Researcher: The target is Pyruvate carboxyltransferase domain-containing protein, and the chain used here may be only one domain of it.

Target sequence: MTGLPMAFPLEGLPARVRIHEVGPRDGLQNEQATVPVEVKAEFIRRLAAAGLDTIEATSFVHPKWVPQLADAEELYPRLAGQVPDGVRLPVLVPNARGLERASALGAREVAVFASVTESFAKANLNRTVDEALEMFAPVVARARQEGMAVRGYLSMCFGDPWEGPVPVAQVVRVCRELAAMGCAELSLGDTIGVATPGHVHALLAALEEAGLSERRGGPRLAVHFHDTYGQALANTLAALRQGVTTVDASAGGLGGCPYAKSATGNLATEDLVWMLDGLGIETGVDLGRLVSTSLWMAERLGRPSPSRTVRALAGTEATASGTADAQQAPRTTRAPRTQHAQDSQDSPDLKEQ

Starting binder, a minibinder of 86 residues: MTGERKLEILLDLIKEWEEKGLIKDVYFINFDHFPEPPPGLVDVMFRFAPDDEDDGEVQSVIVYFENEEIKEKFKEEFERLIKEEE

The predicted pose of the binder on its target:
Amino acid sequence: MTGLPMAFPLEGLPARVRIHEVGPRDGLQNEQATVPVEVKAEFIRRLAAAGLDTIEATSFVHPKWVPQLADAEELYPRLAGQVPDGVRLPVLVPNARGLERASALGAREVAVFASVTESFAKANLNRTVDEALEMFAPVVARARQEGMAVRGYLSMCFGDPWEGPVPVAQVVRVCRELAAMGCAELSLGDTIGVATPGHVHALLAALEEAGLSERRGGPRLAVHFHDTYGQALANTLAALRQGVTTVDASAGGLGGCPYAKSATGNLATEDLVWMLDGLGIETGVDLGRLVSTSLWMAERLGRPSPSRTVRALAGTEATASGTADAQQAPRTTRAPRTQHAQDSQDSPDLKEQ
Amino acid sequence: MTGERKLEILLDLIKEWEEKGLIKDVYFINFDHFPEPPPGLVDVMFRFAPDDEDDGEVQSVIVYFENEEIKEKFKEEFERLIKEEE
Repeated sequence: MTGLPMAFPLEGLPARVRIHEVGPRDGLQNEQATVPVEVKAEFIRRLAAAGLDTIEATSFVHPKWVPQLADAEELYPRLAGQVPDGVRLPVLVPNARGLERASALGAREVAVFASVTESFAKANLNRTVDEALEMFAPVVARARQEGMAVRGYLSMCFGDPWEGPVPVAQVVRVCRELAAMGCAELSLGDTIGVATPGHVHALLAALEEAGLSERRGGPRLAVHFHDTYGQALANTLAALRQGVTTVDASAGGLGGCPYAKSATGNLATEDLVWMLDGLGIETGVDLGRLVSTSLWMAERLGRPSPSRTVRALAGTEATASGTADAQQAPRTTRAPRTQHAQDSQDSPDLKEQ
Repeated sequence: MTGERKLEILLDLIKEWEEKGLIKDVYFINFDHFPEPPPGLVDVMFRFAPDDEDDGEVQSVIVYFENEEIKEKFKEEFERLIKEEE
């Protein structure tokens, strides 16, 4: 879209936002069909080519528990020649064994994941909140001794499906523990997508008062919103107003919740970039290339992107592309398909990349 | 018996009871993802550790039922199958 969105800055917002792209890890882990390692590597290459400089590449979890990410040892080494040297490729590690696997492949940035609620800590880790923190402390210490940067994810910061309300003070307490063990960045997760802008403001104000922000000499704060109730962009804007400058997002809105097929789970990276461009905030992202990447991935997944921005711009690109290709020359390559796929497949055999 | 084998037994039982319409939904918990529970259903969670150690990597499976009576019968049948194999 030439000249759109027009930029109208707001006072009190950051000049630059770092997008922490979670599509290849968080976005893909719940996909039922196994994505080939070659497609994952090409996806990451395309994301980097679109200007994303922080791309969470994979997870070193038990292969049988998360089969989609069982190819981590094959995928990660392939990326060394696929992306520019300045692109960061953080990986998720669940424990000391996961850290050893990541370290053996030369990973320099890892993430651990805690829960602020007892019910989810039990469900996810078979531990209390405090037992989970005790388990992660030596993992973080070892990663730091090896010179790695460590991110701490916090699940359930805004509500829990069994406990309901989550006190802000409990989130502050877990953030303090993760910072004290050596996590330089904390990602505040809205795991079931129930946050609203006032809640985001209250949590970030409490963290600031507790000295748990970058400008107070504490950790960098990131936000990780799910869009279950359509609040992720509004919540992000609230976080930016409170000084947050790192936002987690998933290209094309990958990582949907089974109950909300129209909502994607993760904030879509294209929806975020559209808003940030309209605010005049630097991201380094070429939206056109990002949309093309997400359309390419949507074809491989056999379903349309849940991103509203991808959907809107796909109509514009499909019209322009179809007209140009009809006037020039046919060319295409056949995409791989499963024996069950293809119900919503257009028959476009355009070779565009 | 390994956690993997217990999970296989559970999944076979789930498939059998789904075919009878006795199970309303099933979720696998993946460390930083969990959907909001369906309203009006009851649930039970099963947790399995890999082979030899619980090092924080568990597989949790939540099974949803219409009522407590169906849930308790399912739990009893699963425990019976586990004991039968051991």

Every structure here is a computed model, and every verdict on binding comes from a prediction rather than a measurement. Trial 1 makes Y27F/P37G/E57R on the starting design. What happens?

Modeller: It is predicted to bind far worse, so the starting design remains the best design so far. Tyr27, in the binder's first strand, has no steady target contact to lose. Pro37, in a loop, packs on target Pro161. Glu57, in another loop, lies against target Val61, His62 and Pro94 and hydrogen-bonds to Asn95 and the backbone of His62. The triple variant gets no trustworthy placement, so its new contacts can't be read. Reversing the charge at 57 is a plausible problem, but the trial doesn't separate it from the other two substitutions.

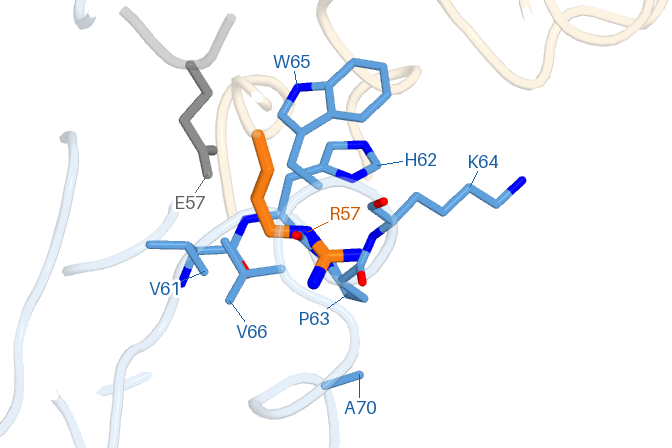
Close-up of E57R laid onto the earlier design's pose, with the old side chain gray, the new one orange and target residues including Val61, His62 and Trp65 blue. Throughout, dashed lines are the polar contacts of just the one model drawn; a bond that most other predictions lack is treated as absent in the text.

Researcher: Trial 2 makes D25E/E36L/R47Q, again on the starting design. Does the prediction move?

Modeller: Yes, this variant comes out ahead in the prediction and becomes the best design so far. On the binder's second strand, Arg47 sits close to target Lys122, another positive charge. Gln47 instead hydrogen-bonds through its side chain to the backbone of Lys122 and Ala123, and still packs on Asn126. In a loop, Glu36 gives up a hydrogen bond to target Tyr229, and Leu36 packs on Thr228 and Tyr229. Glu25, on the first strand, only grazes Tyr259 and Ala260. Relief from the like charges at 47 probably helps, though the three substitutions arrive together.

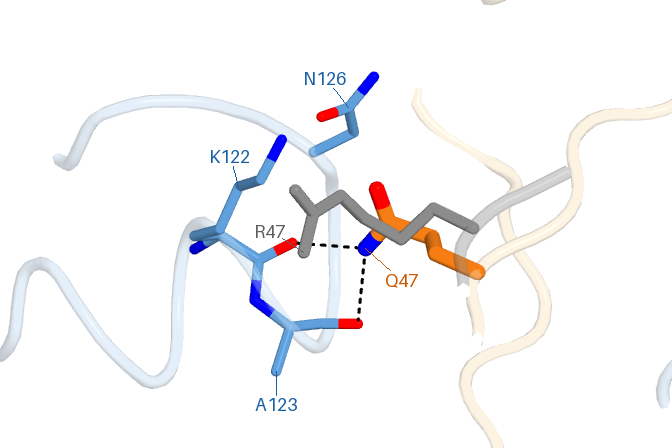
Close-up of R47Q with target residues Lys122, Ala123 and Asn126.

Researcher: Trial 3 puts H33S/D55Q/S60V on that new best. What is the verdict?

Modeller: The variant is predicted to weaken binding by a large margin, and the best design so far stands. Ser60, on the third strand, uses its side chain to hydrogen-bond to the backbone of target Ala123; Val60 can only pack there. Asp55, in a loop, holds Asn95 with both side chain and backbone, whereas Gln55 loses that residue and makes a backbone hydrogen bond to Arg127. His33, also in a loop, packs on target Asn30, which Ser33 hardly reaches. Lost hydrogen bonding at 55 and 60 is a likely reason, with the shares unknown.

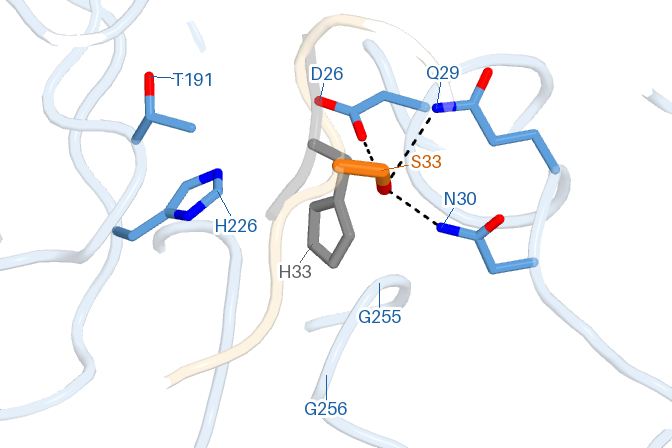
Close-up of H33S with target residues including Asp26, Asn30 and His226.

Researcher: Trial 4 tries Y27W/H33S/F34K on the same best design. Where does that land?

Modeller: It is predicted to bind about as well as its parent, so nothing is carried forward. Phe34, in a loop, packs on target Phe120, Met156, Pro161, Trp162 and Ile192, while Lys34 keeps only a faint touch on Ile192. Ser33 shifts to light contact near Ala263 and Thr264, and Trp27 trades packing on Ala260 for a brush with Lys261. The binder's Asp32 also loses its salt bridge with target Arg25. The contacts don't explain why so much loss costs so little. One useful hint is that H33S, also present in trial 3, need not be ruinous.

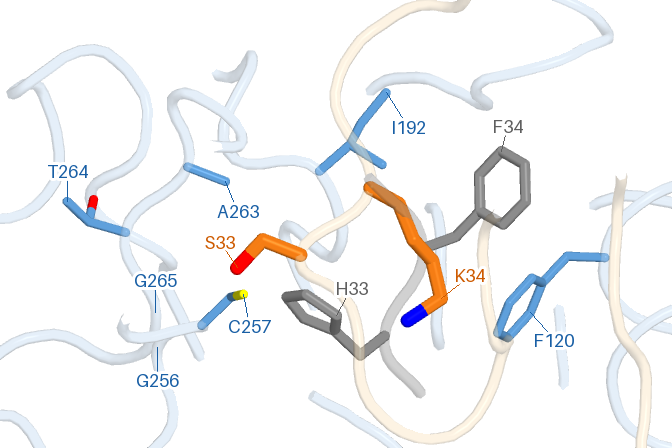
Close-up of H33S and F34K, with the old binder laid onto the new pose, near target residues Phe120, Ile192 and Ala263.

Researcher: Trial 5 makes E4K/E57L on the best design so far. How does the pair do?

Modeller: It comes out far behind in the prediction and is dropped. Glu4, on the first helix, packs on target Lys64, and Lys4 puts a second positive charge beside it. Leu57 still packs on Pro94 but loses Glu57's hydrogen bonds to His62, Trp65 and Asn95. The whole pose shifts, and the binder's Leu7 comes off Trp65. The like charges at 4 and the lost polar contacts at 57 could both contribute; this trial can't apportion them.

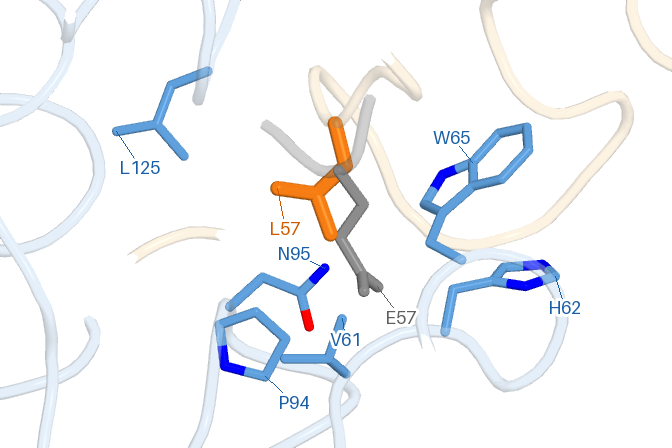
Close-up of E57L with target residues including His62, Trp65, Pro94 and Asn95.

Researcher: Trial 6 has E18R/N30Y/A49I on the same design. Any change?

Modeller: Practically none: the variant is predicted to bind about equally well, and the best design so far is kept. The binder's Asn30, in a loop, hydrogen-bonds to target Gln29 and Asn30. Tyr30 gives that up and packs on Asn30 and Val66, perhaps a fair exchange of polar contact for aromatic surface. Residue 18, on the first helix, touches nothing steadily as Glu or Arg. Residue 49, in a loop, makes only light contact with Trp65 before and after, with Ile49 also reaching Asn126.

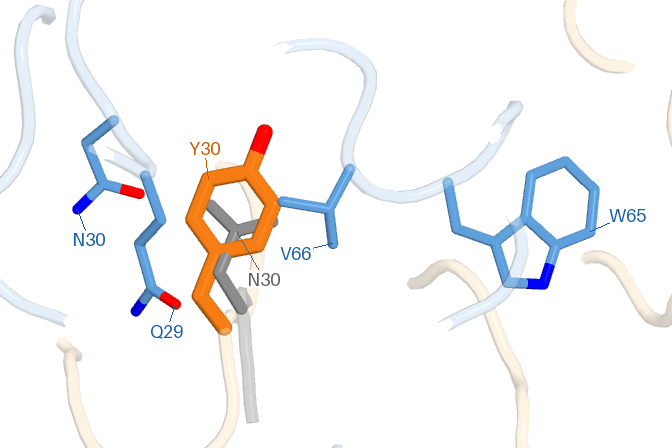
Close-up of N30Y with target residues Gln29, Asn30, Trp65 and Val66.

Researcher: Trial 7 makes I29L/V58I, two small changes among greasy loop residues. What does the model say?

Modeller: It calls the result level with the parent, so neither substitution is adopted. Leu29 packs on target Phe120, Ala123 and Asn124, just as Ile29 does. Ile58 keeps Val58's packing on Leu125 and Asn126 and adds Asn124. The likely reason is simply that each swap preserves the hydrophobic character of its site.

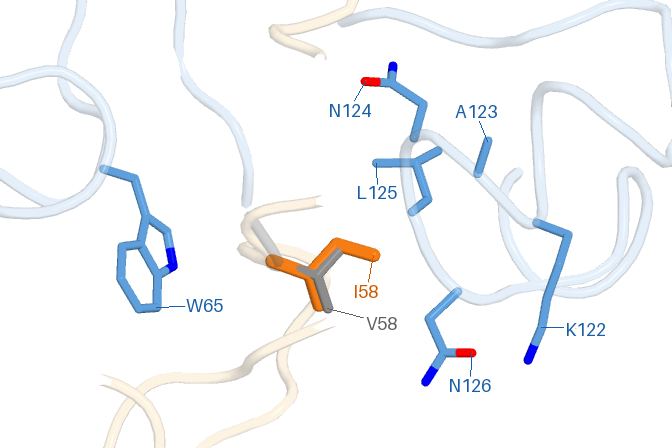
Close-up of V58I with target residues including Asn124, Leu125 and Asn126.

Researcher: Trial 8 puts L7F/F46Y/S60T on the best design so far. Better, worse or level?

Modeller: The variant is predicted to bind better, and it becomes the best design so far. On the first helix, residue 7 packs on target Trp65 both as Leu and as Phe, and the aromatic ring offers more surface there. Thr60 keeps the side-chain hydrogen bond to the backbone of Ala123 that Ser60 makes. Residue 46, on the second strand, has no steady contact either way. Elsewhere, the binder's Glu8 and Asp52 gain salt bridges with Lys64 and Arg97, while Asp54 loses the one with Arg127. The larger ring at 7 may help, but no single substitution is isolated.

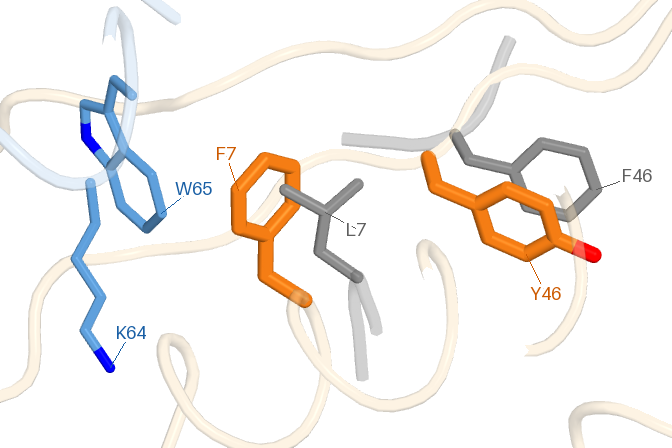
Close-up of L7F and F46Y with target residues Lys64 and Trp65.

Researcher: Trial 9 builds on that with F34A/E57Q. What follows?

Modeller: This one also comes out ahead in the prediction and is carried forward as the best design so far. Ala34 keeps only the packing on Phe120, out of the five target residues Phe34 covers. Gln57 still packs on Val61, Trp65 and Pro94 and keeps its backbone hydrogen bond to Trp65, but gives up those to His62 and Asn95. His33 gains a hydrogen bond to target Asp26. On balance contacts are lost, so they don't explain the gain.

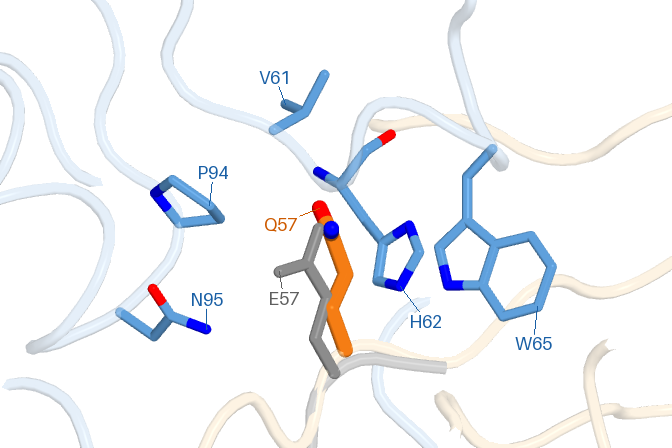
Close-up of E57Q with target residues including Val61, His62, Trp65 and Pro94.

Researcher: Trial 10 makes F28Y/D32F/Q57F on the new best. Does more aromatic surface pay?

Modeller: Not here: the variant is predicted to bind worse, and the best design so far is unchanged. Asp32, in a loop, forms a salt bridge with target Arg25 despite having Asp26 nearby. Phe32 packs on Arg25, Leu92, Phe113 and Tyr153 but cannot pair charges. Phe57 keeps the backbone hydrogen bond to Trp65, yet its packing moves to Phe113 and Leu125. Residue 28, on the first strand, has no steady contact in either form. Losing the charge pair at 32 is a reasonable suspect, though Q57F may matter too.

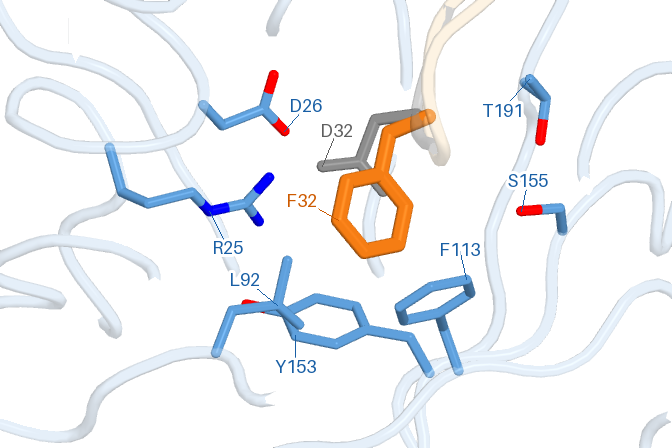
Close-up of D32F with target residues including Arg25, Leu92, Phe113 and Tyr153.

Researcher: Trial 11 tests Y27L/D32Y/Q47W on the same design. And this one?

Modeller: It is predicted to weaken binding, so it goes no further. Tyr32 packs on target Tyr153 but, like Phe32, loses the salt bridge with Arg25, which again looks like a probable cost. Trp47 keeps the side-chain hydrogen bond to the backbone of Lys122 and packs on Lys122 and Asn126, so its local contacts show no obvious fault. Leu27 loses Tyr27's light touches on Ala263 and Thr264. Asp52 also drops its salt bridge with Arg97.

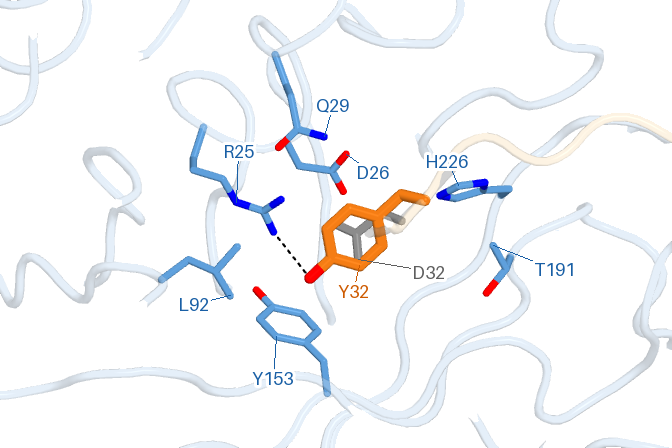
Close-up of D32Y with target residues including Arg25, Asp26 and Tyr153.

Researcher: Trial 12 makes E4W/A34M/D52N on the best design so far. Does refilling position 34 help?

Modeller: The combination comes out behind in the prediction and is set aside. Met34 does recover packing on target Phe120, Met156, Pro161, Trp162 and Ile192. Trp4 still packs on Lys64 and Trp65 but loses Glu4's hydrogen bond to His62. In a loop, Asn52 lacks the charge for Asp52's salt bridge with Arg97, and Glu8 loses its own with Lys64. The lost charge pairing may outweigh the added packing, but the trial cannot judge A34M alone.

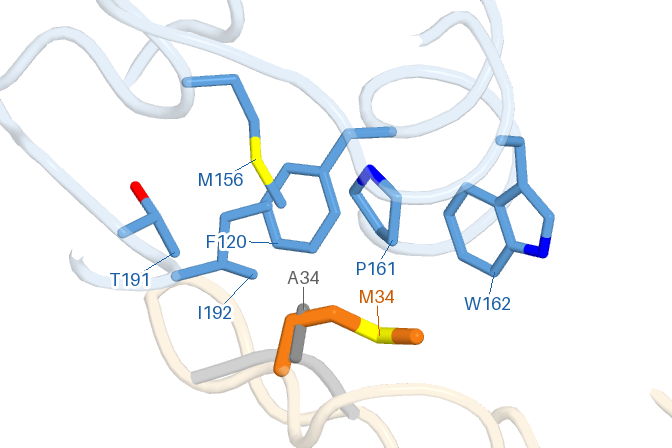
Close-up of A34M with target residues including Phe120, Met156, Trp162 and Ile192.

Researcher: Trial 13 has F7D/P50T/Q59I on the same design. What happens around Trp65?

Modeller: The variant is predicted to bind far worse, and the best design so far holds. Asp7 gains a salt bridge with target Lys64 but loses Phe7's packing on Trp65. Thr50, in a loop, keeps His62 but not Trp65, which Pro50 covers. Ile59, on the third strand, packs on Lys64 and Trp65 without Gln59's side-chain hydrogen bond to the backbone of Trp65. Swapping an aromatic ring for a small charged group at 7 is a likely part of the loss.

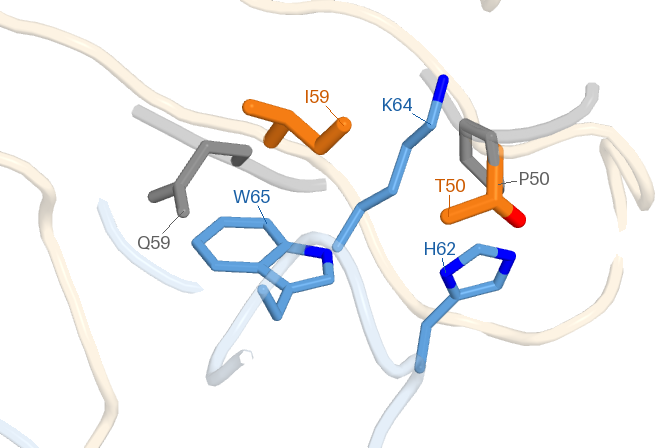
Close-up of Q59I and P50T with target residues His62, Lys64 and Trp65.

Researcher: Trial 14 makes F7Y/K15E/E18F on the best design so far. Is it any different?

Modeller: Hardly: it is predicted to bind about the same, and the parent is retained. Tyr7 still packs on Trp65, though no longer on Lys64, perhaps because the aromatic ring is what counts most there. On the same helix, Glu15 only grazes target Thr333, and residue 18 stays without steady contact as Phe.

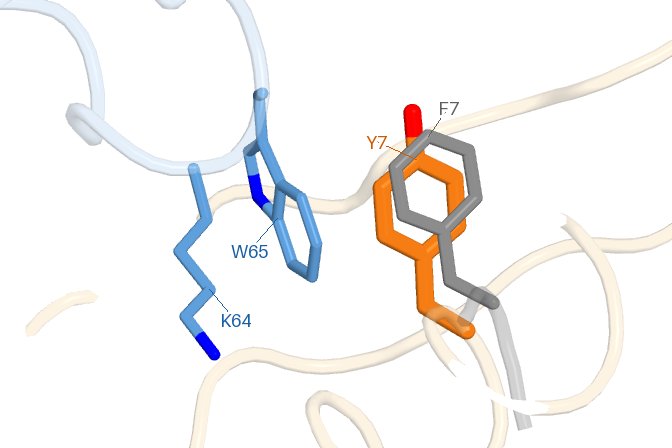
Close-up of F7Y with target residues Lys64 and Trp65.

Researcher: Which design finishes as the overall best?

Modeller: The one from trial 9, carrying L7F/D25E/F34A/E36L/F46Y/R47Q/E57Q/S60T. It is predicted to bind far better than the starting design.

Final sequence: MTGERKFEILLDLIKEWEEKGLIKEVYFINFDHAPLPPPGLVDVMYQFAPDDEDDGQVQTVIVYFENEEIKEKFKEEFERLIKEEE

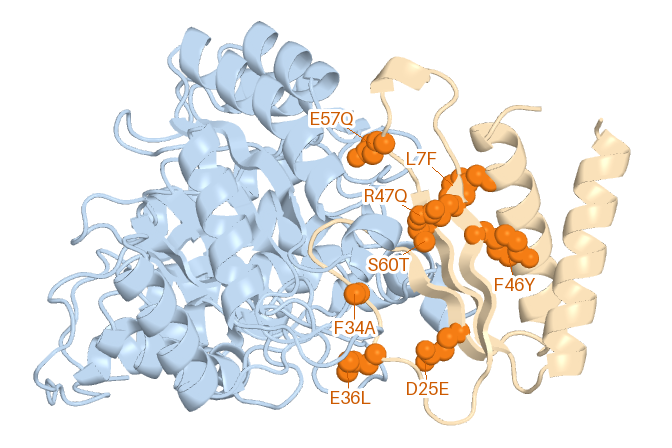
The whole final complex, with the target pale blue, the binder pale orange and the side chains that differ from the start shown as orange spheres.

Researcher: What does this target want from a binder?

Modeller: The predictions favor an aromatic side chain at 7 against target Trp65: Phe and Tyr come out level, while Asp appears in a far weaker variant. They favor a small hydroxyl residue at 60, Ser or Thr, to hold the backbone of Ala123. Hydrophobic residues suit 29 and 58, beside Phe120 and Leu125.

Acidic residues look worth keeping at 4 near Lys64, at 32 facing Arg25, at 52 facing Arg97 and at 55 beside Asn95, although every substitution there was tested in company. At 47, by Lys122, uncharged Gln is favored over Arg, and Trp brings no evident benefit. At 57, Glu and Gln both appear in leading designs, while Arg, Leu and Phe appear only in weaker ones. Position 34 tolerates Ala, and filling it with Met shows no gain.

So avoid adding positive charge beside Lys64 or Lys122, and avoid trading polar or charged partners for greasy bulk. Contact counting alone is a poor guide, since trial 9 loses contacts and is still predicted to improve.